User: The target is a DUF4296 domain-containing protein from Protochlamydia: MNRYRHVFFLIGCFLFLTSCGPKSLEDYKEEGKGITRSLIQELREIRNRDQLLASTSLLQKRFDQLVFVMIGAREFQYKYPNMESHELTLADHELSDKLRIELNRIYHIEGAKQIIEKCQEMALNRLDACEKKLSK

The starting nanobody, numbered sequentially, is: QVQLVESGGGLVQAGGSLRLSCAASGFTSASDDIAWFRRAPGKEREFVAYIFLFLGSTEYTDSVKGRFTISRDHAKNTVSLQMNSLRPEDTAVYYCAKYGIFFPPDDLYWGQGTRVTVSA

In silico complex, binder last:
Amino acid sequence: MNRYRHVFFLIGCFLFLTSCGPKSLEDYKEEGKGITRSLIQELREIRNRDQLLASTSLLQKRFDQLVFVMIGAREFQYKYPNMESHELTLADHELSDKLRIELNRIYHIEGAKQIIEKCQEMALNRLDACEKKLSK
Amino acid sequence: QVQLVESGGGLVQAGGSLRLSCAASGFTSASDDIAWFRRAPGKEREFVAYIFLFLGSTEYTDSVKGRFTISRDHAKNTVSLQMNSLRPEDTAVYYCAKYGIFFPPDDLYWGQGTRVTVSA
């Protein structure tokens, strides 16, 4: 049994709880970019309906991960309203374009729109719930 | 179905200002992002400005930083592009579009845009 694994886990949990102080919105953007790159790579492997159907759990996971990052960023803004964010770089825009290109390609697969929208449904519901909560 | 309508274009002298407006005629969501693009005569459509509605964060192409401001009006459900210190090279047809990871690509379309002409 690796005793340092247990100690590291407990230290990590404690540090995480005690380090709930400010991150930057840039940190959230970088995390979202990483998830977006993974999603783009996974979408590139989908060339037909059978491959799309086989990928739905992975795609749902990626959309959920992106929404968790977005909600985390929004809650950070709410908690620390005087903290300024860095401007988004053109690279954020470029990743969004790459993602849209892959999704557009996949949307030409028969029935893909409904399949992808289903993969996004829970993520979008969480995002809308967060907006309603924080806009009160 | 998302329909976005651009307005506010016109003819203006260099150094002047214009305010463009982008109105959604249907669904809007916290997940929506709005971008302005422009197409100059004989050129490809290029990115101008972006707002991520959920966070309120913005991005601008370098040539318009400090001169253009993208903003949101929650009450009117509109996004505006305030263009100050206009230059002849800003002459273009300006387009707005919903732009984000949850927007289905098949619902994205370009309208007629709004023409901005900046005279020397």

Expert: Every structure and change in binding described here is predicted, not measured.

User: The binder's Phe103 has no steady target contact. Does serine in its place improve affinity?

Expert: Yes, predicted affinity improves, and this mutant becomes the parent. Ser103 makes a backbone hydrogen bond to the target's Arg100. The binder's Phe54 and Ile101 gain packing, though its Tyr99 loses a hydrogen bond. Shedding an idle ring may let the CDR3 loop settle.

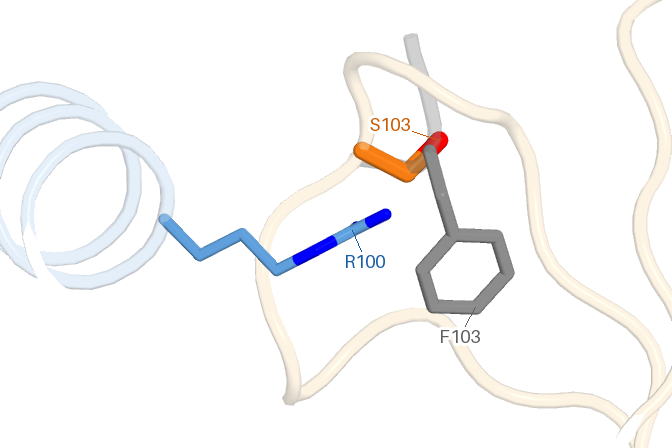
Serine (orange) in place of Phe103 (gray), with the target's Arg100 (blue). These views use one predicted model apiece and draw its polar contacts as dashes; only those that persist from model to model count as bonds in the text.

User: The binder's Gly56 also lacks steady contact. With arginine there, does binding go down?

Expert: No, predicted binding stays level. Arg56 forms a salt bridge with the target's Glu131 but lies near its Arg74, so attraction and repulsion may cancel.

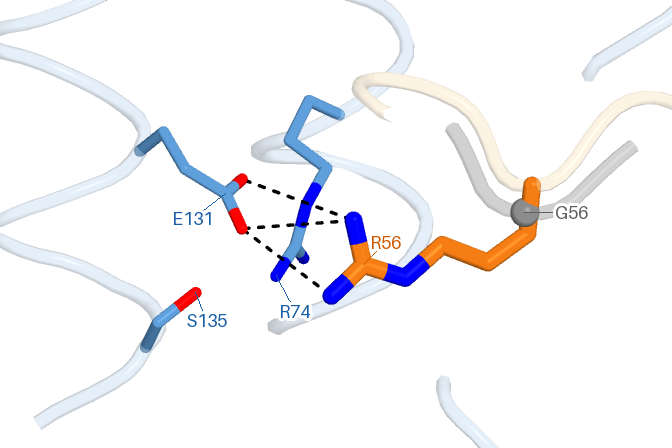
Arginine in place of Gly56, with target Arg74, Glu131 and Ser135.

User: Phe54 in CDR2 rests against the target's Met70, Ile71, Arg74, Leu127, Cys130 and Glu131. Does methionine strengthen, weaken or preserve binding?

Expert: It weakens binding, by this estimate. The pose shifts, and of those partners Met54 keeps only Arg74 and Leu127. A flexible chain probably covers this largely hydrophobic patch less well than a broad ring.

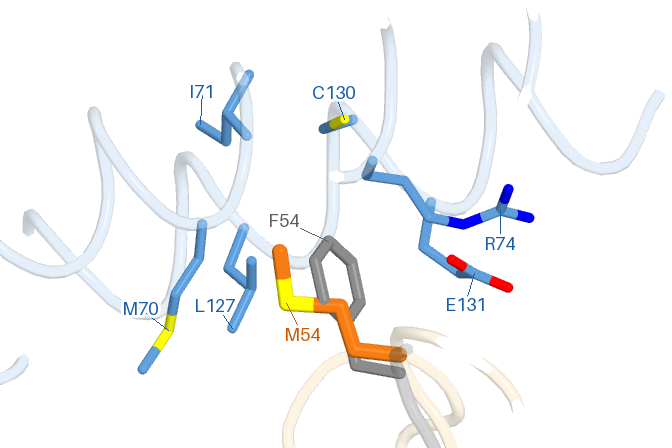
Methionine in place of Phe54, with target Met70, Ile71, Arg74 and Leu127.

User: Gly100 in CDR3 makes a backbone hydrogen bond to the target's Arg100. Does arginine in place of Gly100 improve affinity?

Expert: No, computed affinity is steady. The new side chain forms a salt bridge with the target's Glu117, hydrogen-bonds to its Gln120 and touches its Leu124. The pose shifts, perhaps offsetting those gains.

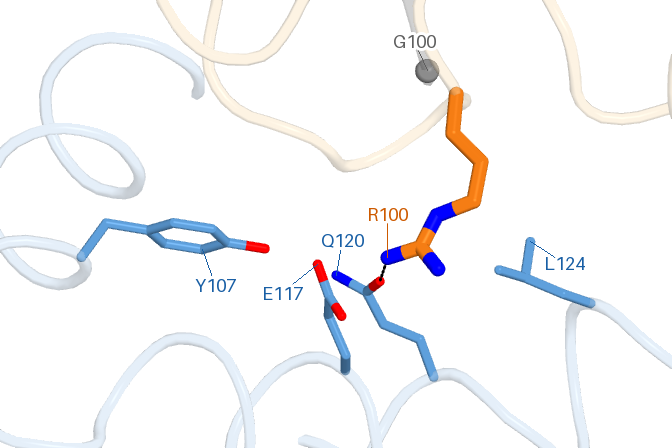
Arginine in place of Gly100, with target Glu117, Gln120 and Leu124.

User: Ala30 in CDR1 touches the target's Glu131 and makes a backbone hydrogen bond to its Asp128. Does binding fall with tyrosine there?

Expert: No, modelled binding stays level. Tyr30 keeps the same contacts, so the ring apparently adds little.

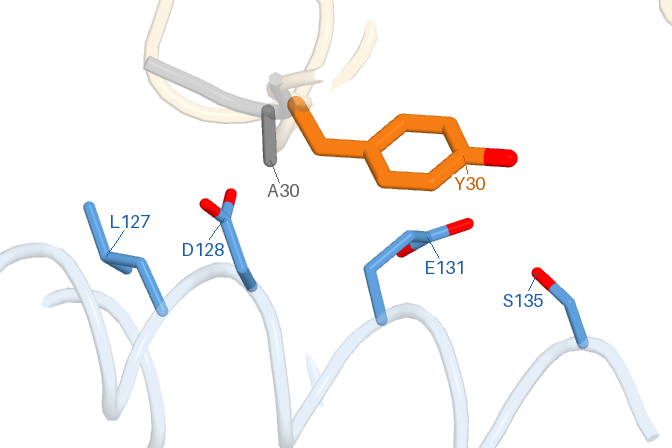
Tyrosine in place of Ala30, with target Asp128 and Glu131.

User: Phe102 in CDR3 nestles among the target's Phe63, Leu66, Val67, Met70, Gln120 and Leu124, with a backbone hydrogen bond to Gln120. What is your estimate for tyrosine there?

Expert: Predicted binding weakens greatly, and the binder cannot be placed reliably. The likely cause is the cost of burying a hydroxyl in a tight, oily pocket.

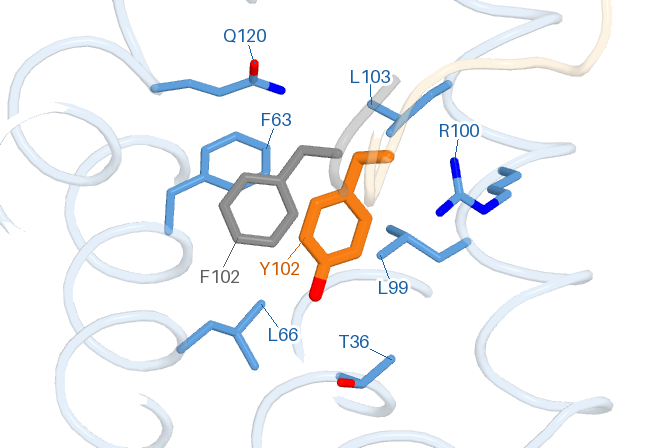
Tyrosine in place of Phe102, overlaid on the parent's pose, with target Phe63, Leu66, Leu99 and Gln120.

User: Leu108 in CDR3 makes no lasting target contact. Does threonine improve affinity?

Expert: Yes, predicted affinity improves, making this the new parent. Thr108 only grazes the target's Arg100, and the binder's Gly100 loses its hydrogen bond to that residue, so the contacts do not explain the gain.

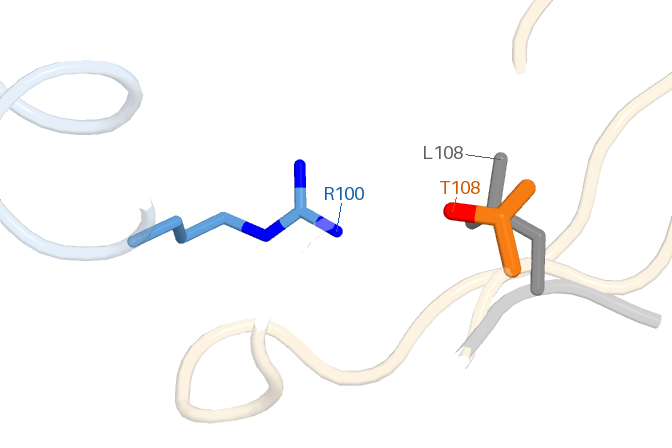
Threonine in place of Leu108, with target Arg100.

User: The binder's Pro104 lies against the target's Asn104 and Tyr107, with a backbone hydrogen bond to its Arg100. Does binding go down with isoleucine?

Expert: Yes, it is predicted to go down. Ile104 keeps the packing and adds the target's Leu103, but binder positions 103, 104 and 106 lose hydrogen bonds. Proline's rigidity probably holds the loop in shape for them.

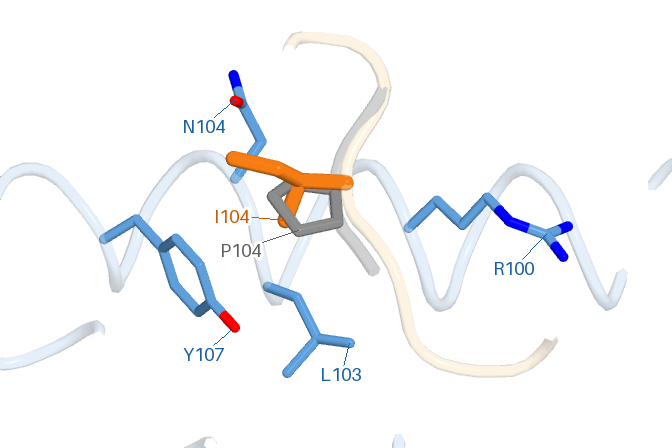
Isoleucine in place of Pro104, with target Arg100, Leu103, Asn104 and Tyr107.

User: The binder's Thr108 just brushes the target's Arg100. Does tryptophan strengthen, weaken or preserve binding?

Expert: It preserves binding, by this estimate, so threonine stays. Trp108 leans on that arginine and the binder's Asp33 gains a salt bridge to it, but the binder's Phe102 and Ser103 lose backbone hydrogen bonds, perhaps an even trade.

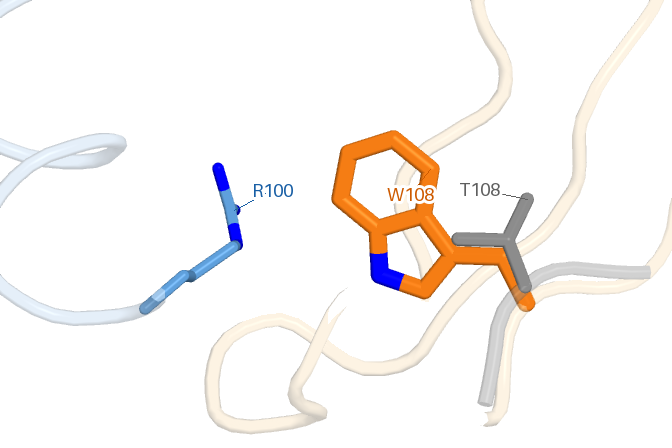
Tryptophan in place of Thr108, with target Arg100.

User: Ser31 in CDR1 touches the target's Leu127. Does threonine improve affinity?

Expert: No, computed affinity drops. Thr31 keeps that contact and also reaches the target's Leu124, which leaves the loss unexplained.

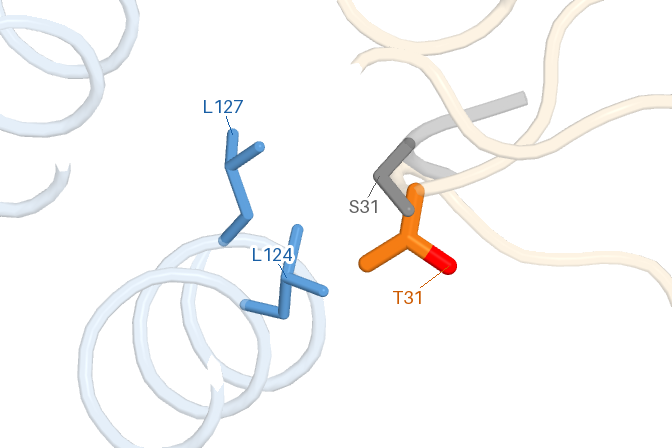
Threonine in place of Ser31, with target Leu124 and Leu127.

User: The binder's Ser103 has its backbone hydrogen bond to the target's Arg100. Does binding fall with proline there?

Expert: Yes, predicted binding falls sharply. Pro103 touches the target's Leu103, but that bond disappears, as does one between the binder's Asp106 and the target's Asn104. Proline lacks an amide hydrogen and restricts the backbone, and either could matter here.

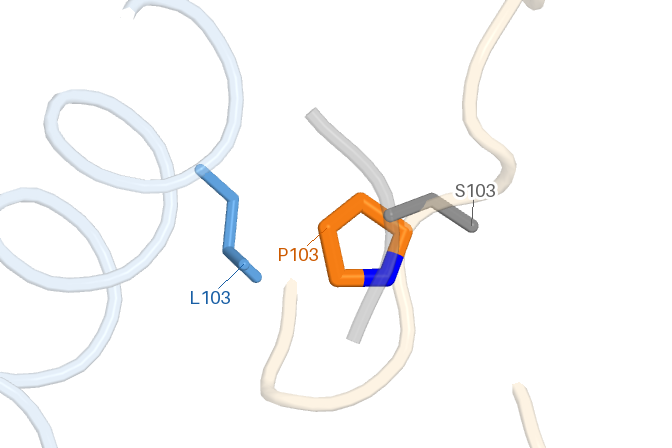
Proline in place of Ser103, with target Leu103.

User: What is your estimate for alanine in place of the binder's Phe54, whose ring spans the patch around the target's Met70 and Leu127?

Expert: Modelled binding weakens greatly. Ala54 reaches only Leu127, the pose shifts, and the binder's Phe52 loses the target's Met70. Together with methionine's milder loss, this suggests the patch needs filling.

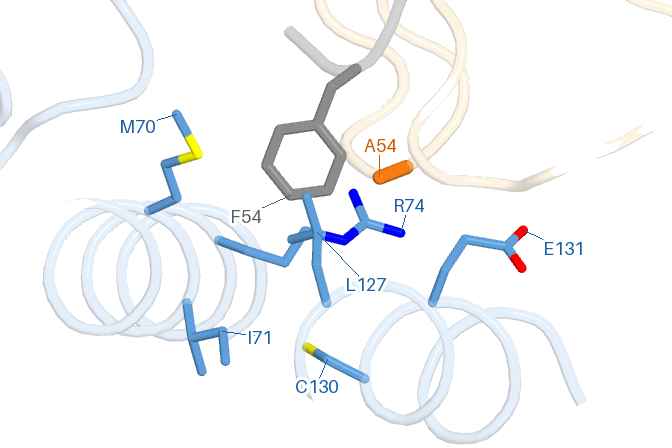
Alanine in place of Phe54, with target Met70, Ile71, Arg74 and Leu127.

User: Pro105 in CDR3 sits against the target's Arg100 and Asn104. Does glycine improve affinity?

Expert: No, affinity is expected to drop. Gly105 hardly reaches either residue, and the binder's Phe102 loses the target's Leu66 and Met70. A floppier loop may seat that ring less securely.

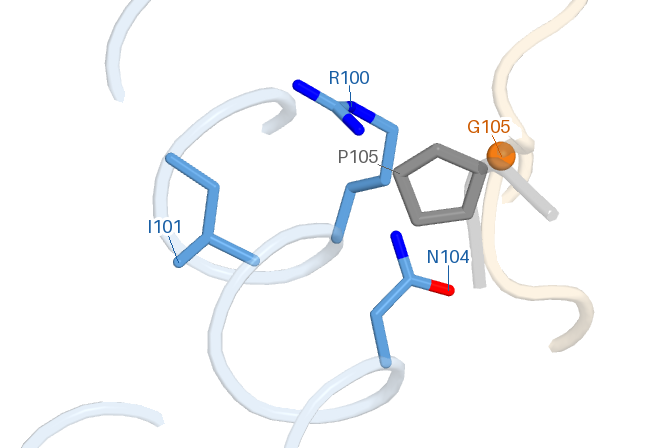
Glycine in place of Pro105, with target Arg100, Ile101 and Asn104.

User: The binder's Gly100 now only skims the target's Arg100. Does binding go down with tryptophan in place of Gly100?

Expert: Yes, predicted binding goes far down. Trp100 meets the target's Leu124, while the binder's Phe102 loses the target's Val67. Since arginine is tolerated in an earlier parent, the trouble may be rigid bulk that cannot bend away.

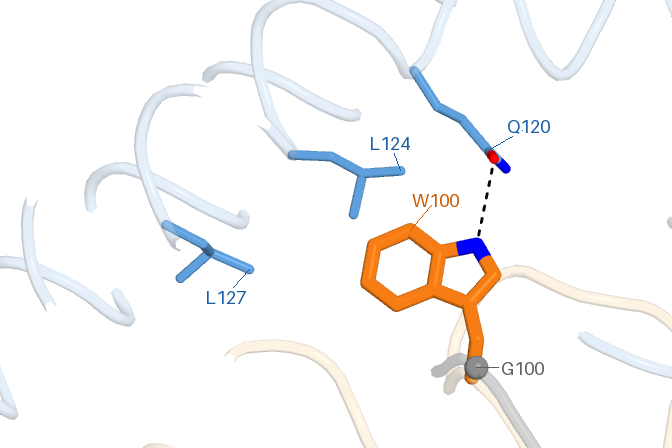
Tryptophan in place of Gly100, with target Gln120, Leu124 and Leu127.

User: The binder's Ile101 contacts the target's Met70. Does leucine strengthen, weaken or preserve binding?

Expert: It weakens binding, by this estimate. Leu101 still touches Met70, though the binder's Tyr50 loses the target's His93. The contacts give no clear cause, but isoleucine's branching near the backbone may suit the loop better.

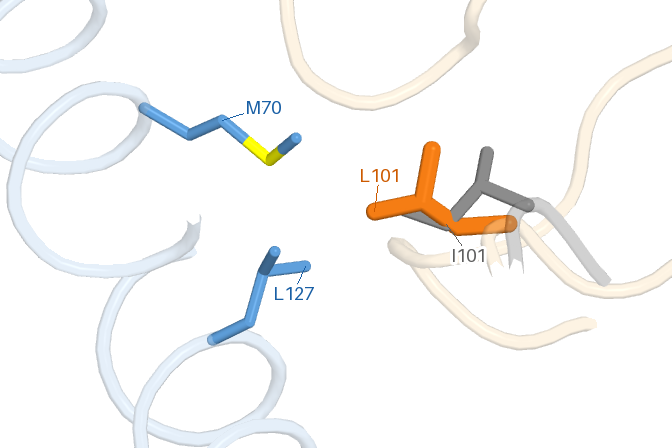
Leucine in place of Ile101, with target Met70 and Leu127.

User: Does proline in place of that same Ile101, beside the target's Met70, improve affinity?

Expert: No, predicted affinity drops. Pro101 loses Met70 and only grazes the target's Leu124 and Leu127, probably because its ring lacks isoleucine's shape and reach.

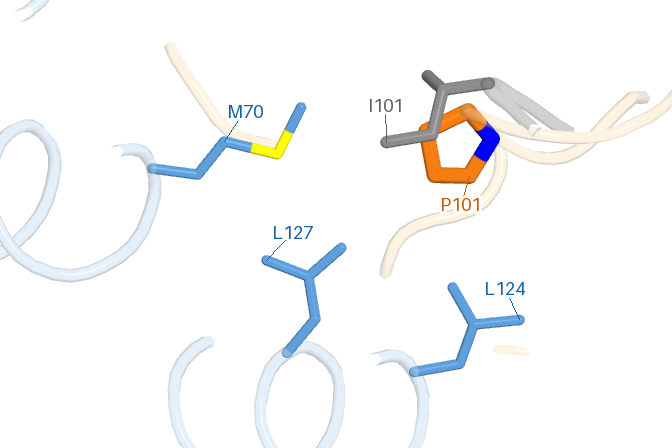
Proline in place of Ile101, with target Met70, Leu124 and Leu127.

User: The binder's Pro104 engages the target's Arg100, Asn104 and Tyr107. Does binding fall with glutamate there?

Expert: Yes, computed binding falls steeply, and no dependable pose emerges. Like isoleucine, glutamate removes proline's constraint, and it may also force a charge against a largely nonpolar surface.

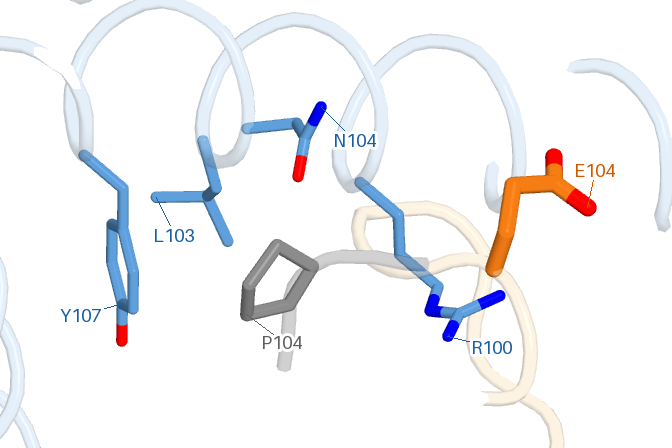
Glutamate in place of Pro104, overlaid on the parent's pose, with target Arg100, Leu103, Asn104 and Tyr107.

User: Asp33 in CDR1 has no consistent target contact. What is your estimate for valine there?

Expert: Predicted binding strengthens, and the change is kept. Val33 has no steady contact either, so any benefit is presumably indirect, perhaps through support of the binder's own loops.

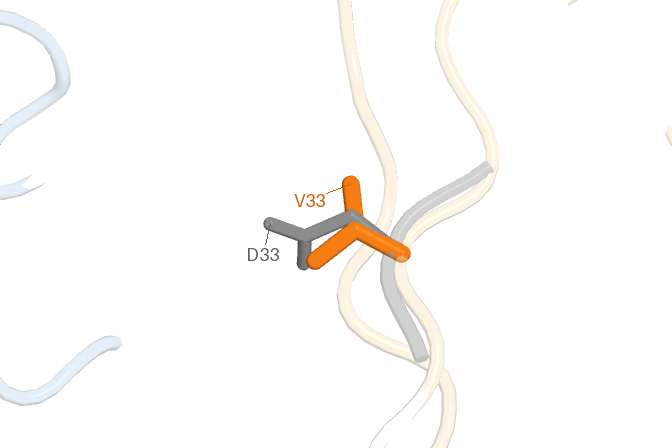
Valine in place of Asp33, with no target residue near enough to draw.

User: Which design ranks best, and what does this target want from a binder?

Expert: The best carries serine in place of Phe103, threonine in place of Leu108 and valine in place of Asp33. It ranks far above the start in predicted binding, with a confidently modelled interface: QVQLVESGGGLVQAGGSLRLSCAASGFTSASDVIAWFRRAPGKEREFVAYIFLFLGSTEYTDSVKGRFTISRDHAKNTVSLQMNSLRPEDTAVYYCAKYGIFSPPDDTYWGQGTRVTVSA

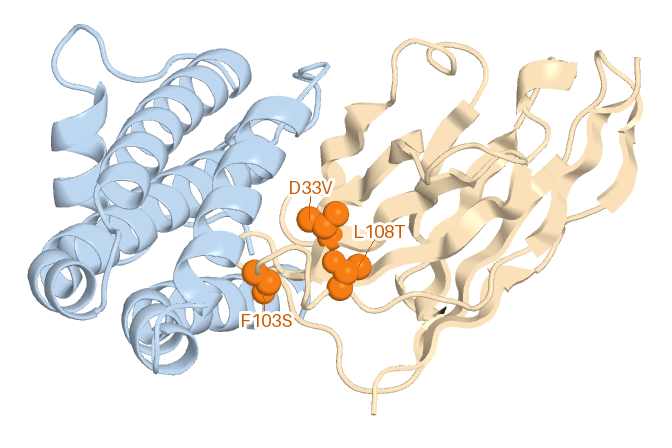
The final complex, with the target pale blue, the binder pale orange and the changed side chains as orange spheres.

The predictions favor phenylalanine anchors against the target's helices. The binder's Phe102 fills the pocket around the target's Phe63, Leu66 and Val67, where even an added hydroxyl is costly. Its Phe54 covers the patch around the target's Met70, Ile71 and Leu127, where smaller side chains fall short.

In CDR3, they favor isoleucine at 101 against the target's Met70, then serine at 103 and prolines at 104 and 105, which appear to shape the backbone for hydrogen bonds to the target's Arg100. Elsewhere in the binder, they favor serine at 31, valine at 33, and threonine or tryptophan over leucine at 108.

They disfavor tryptophan at binder position 100, leucine or proline at 101, proline at 103, and the tested replacements for either loop proline. New salt bridges from 56 or 100 bring no predicted gain, so keeping the anchors seated appears to matter more than adding contacts.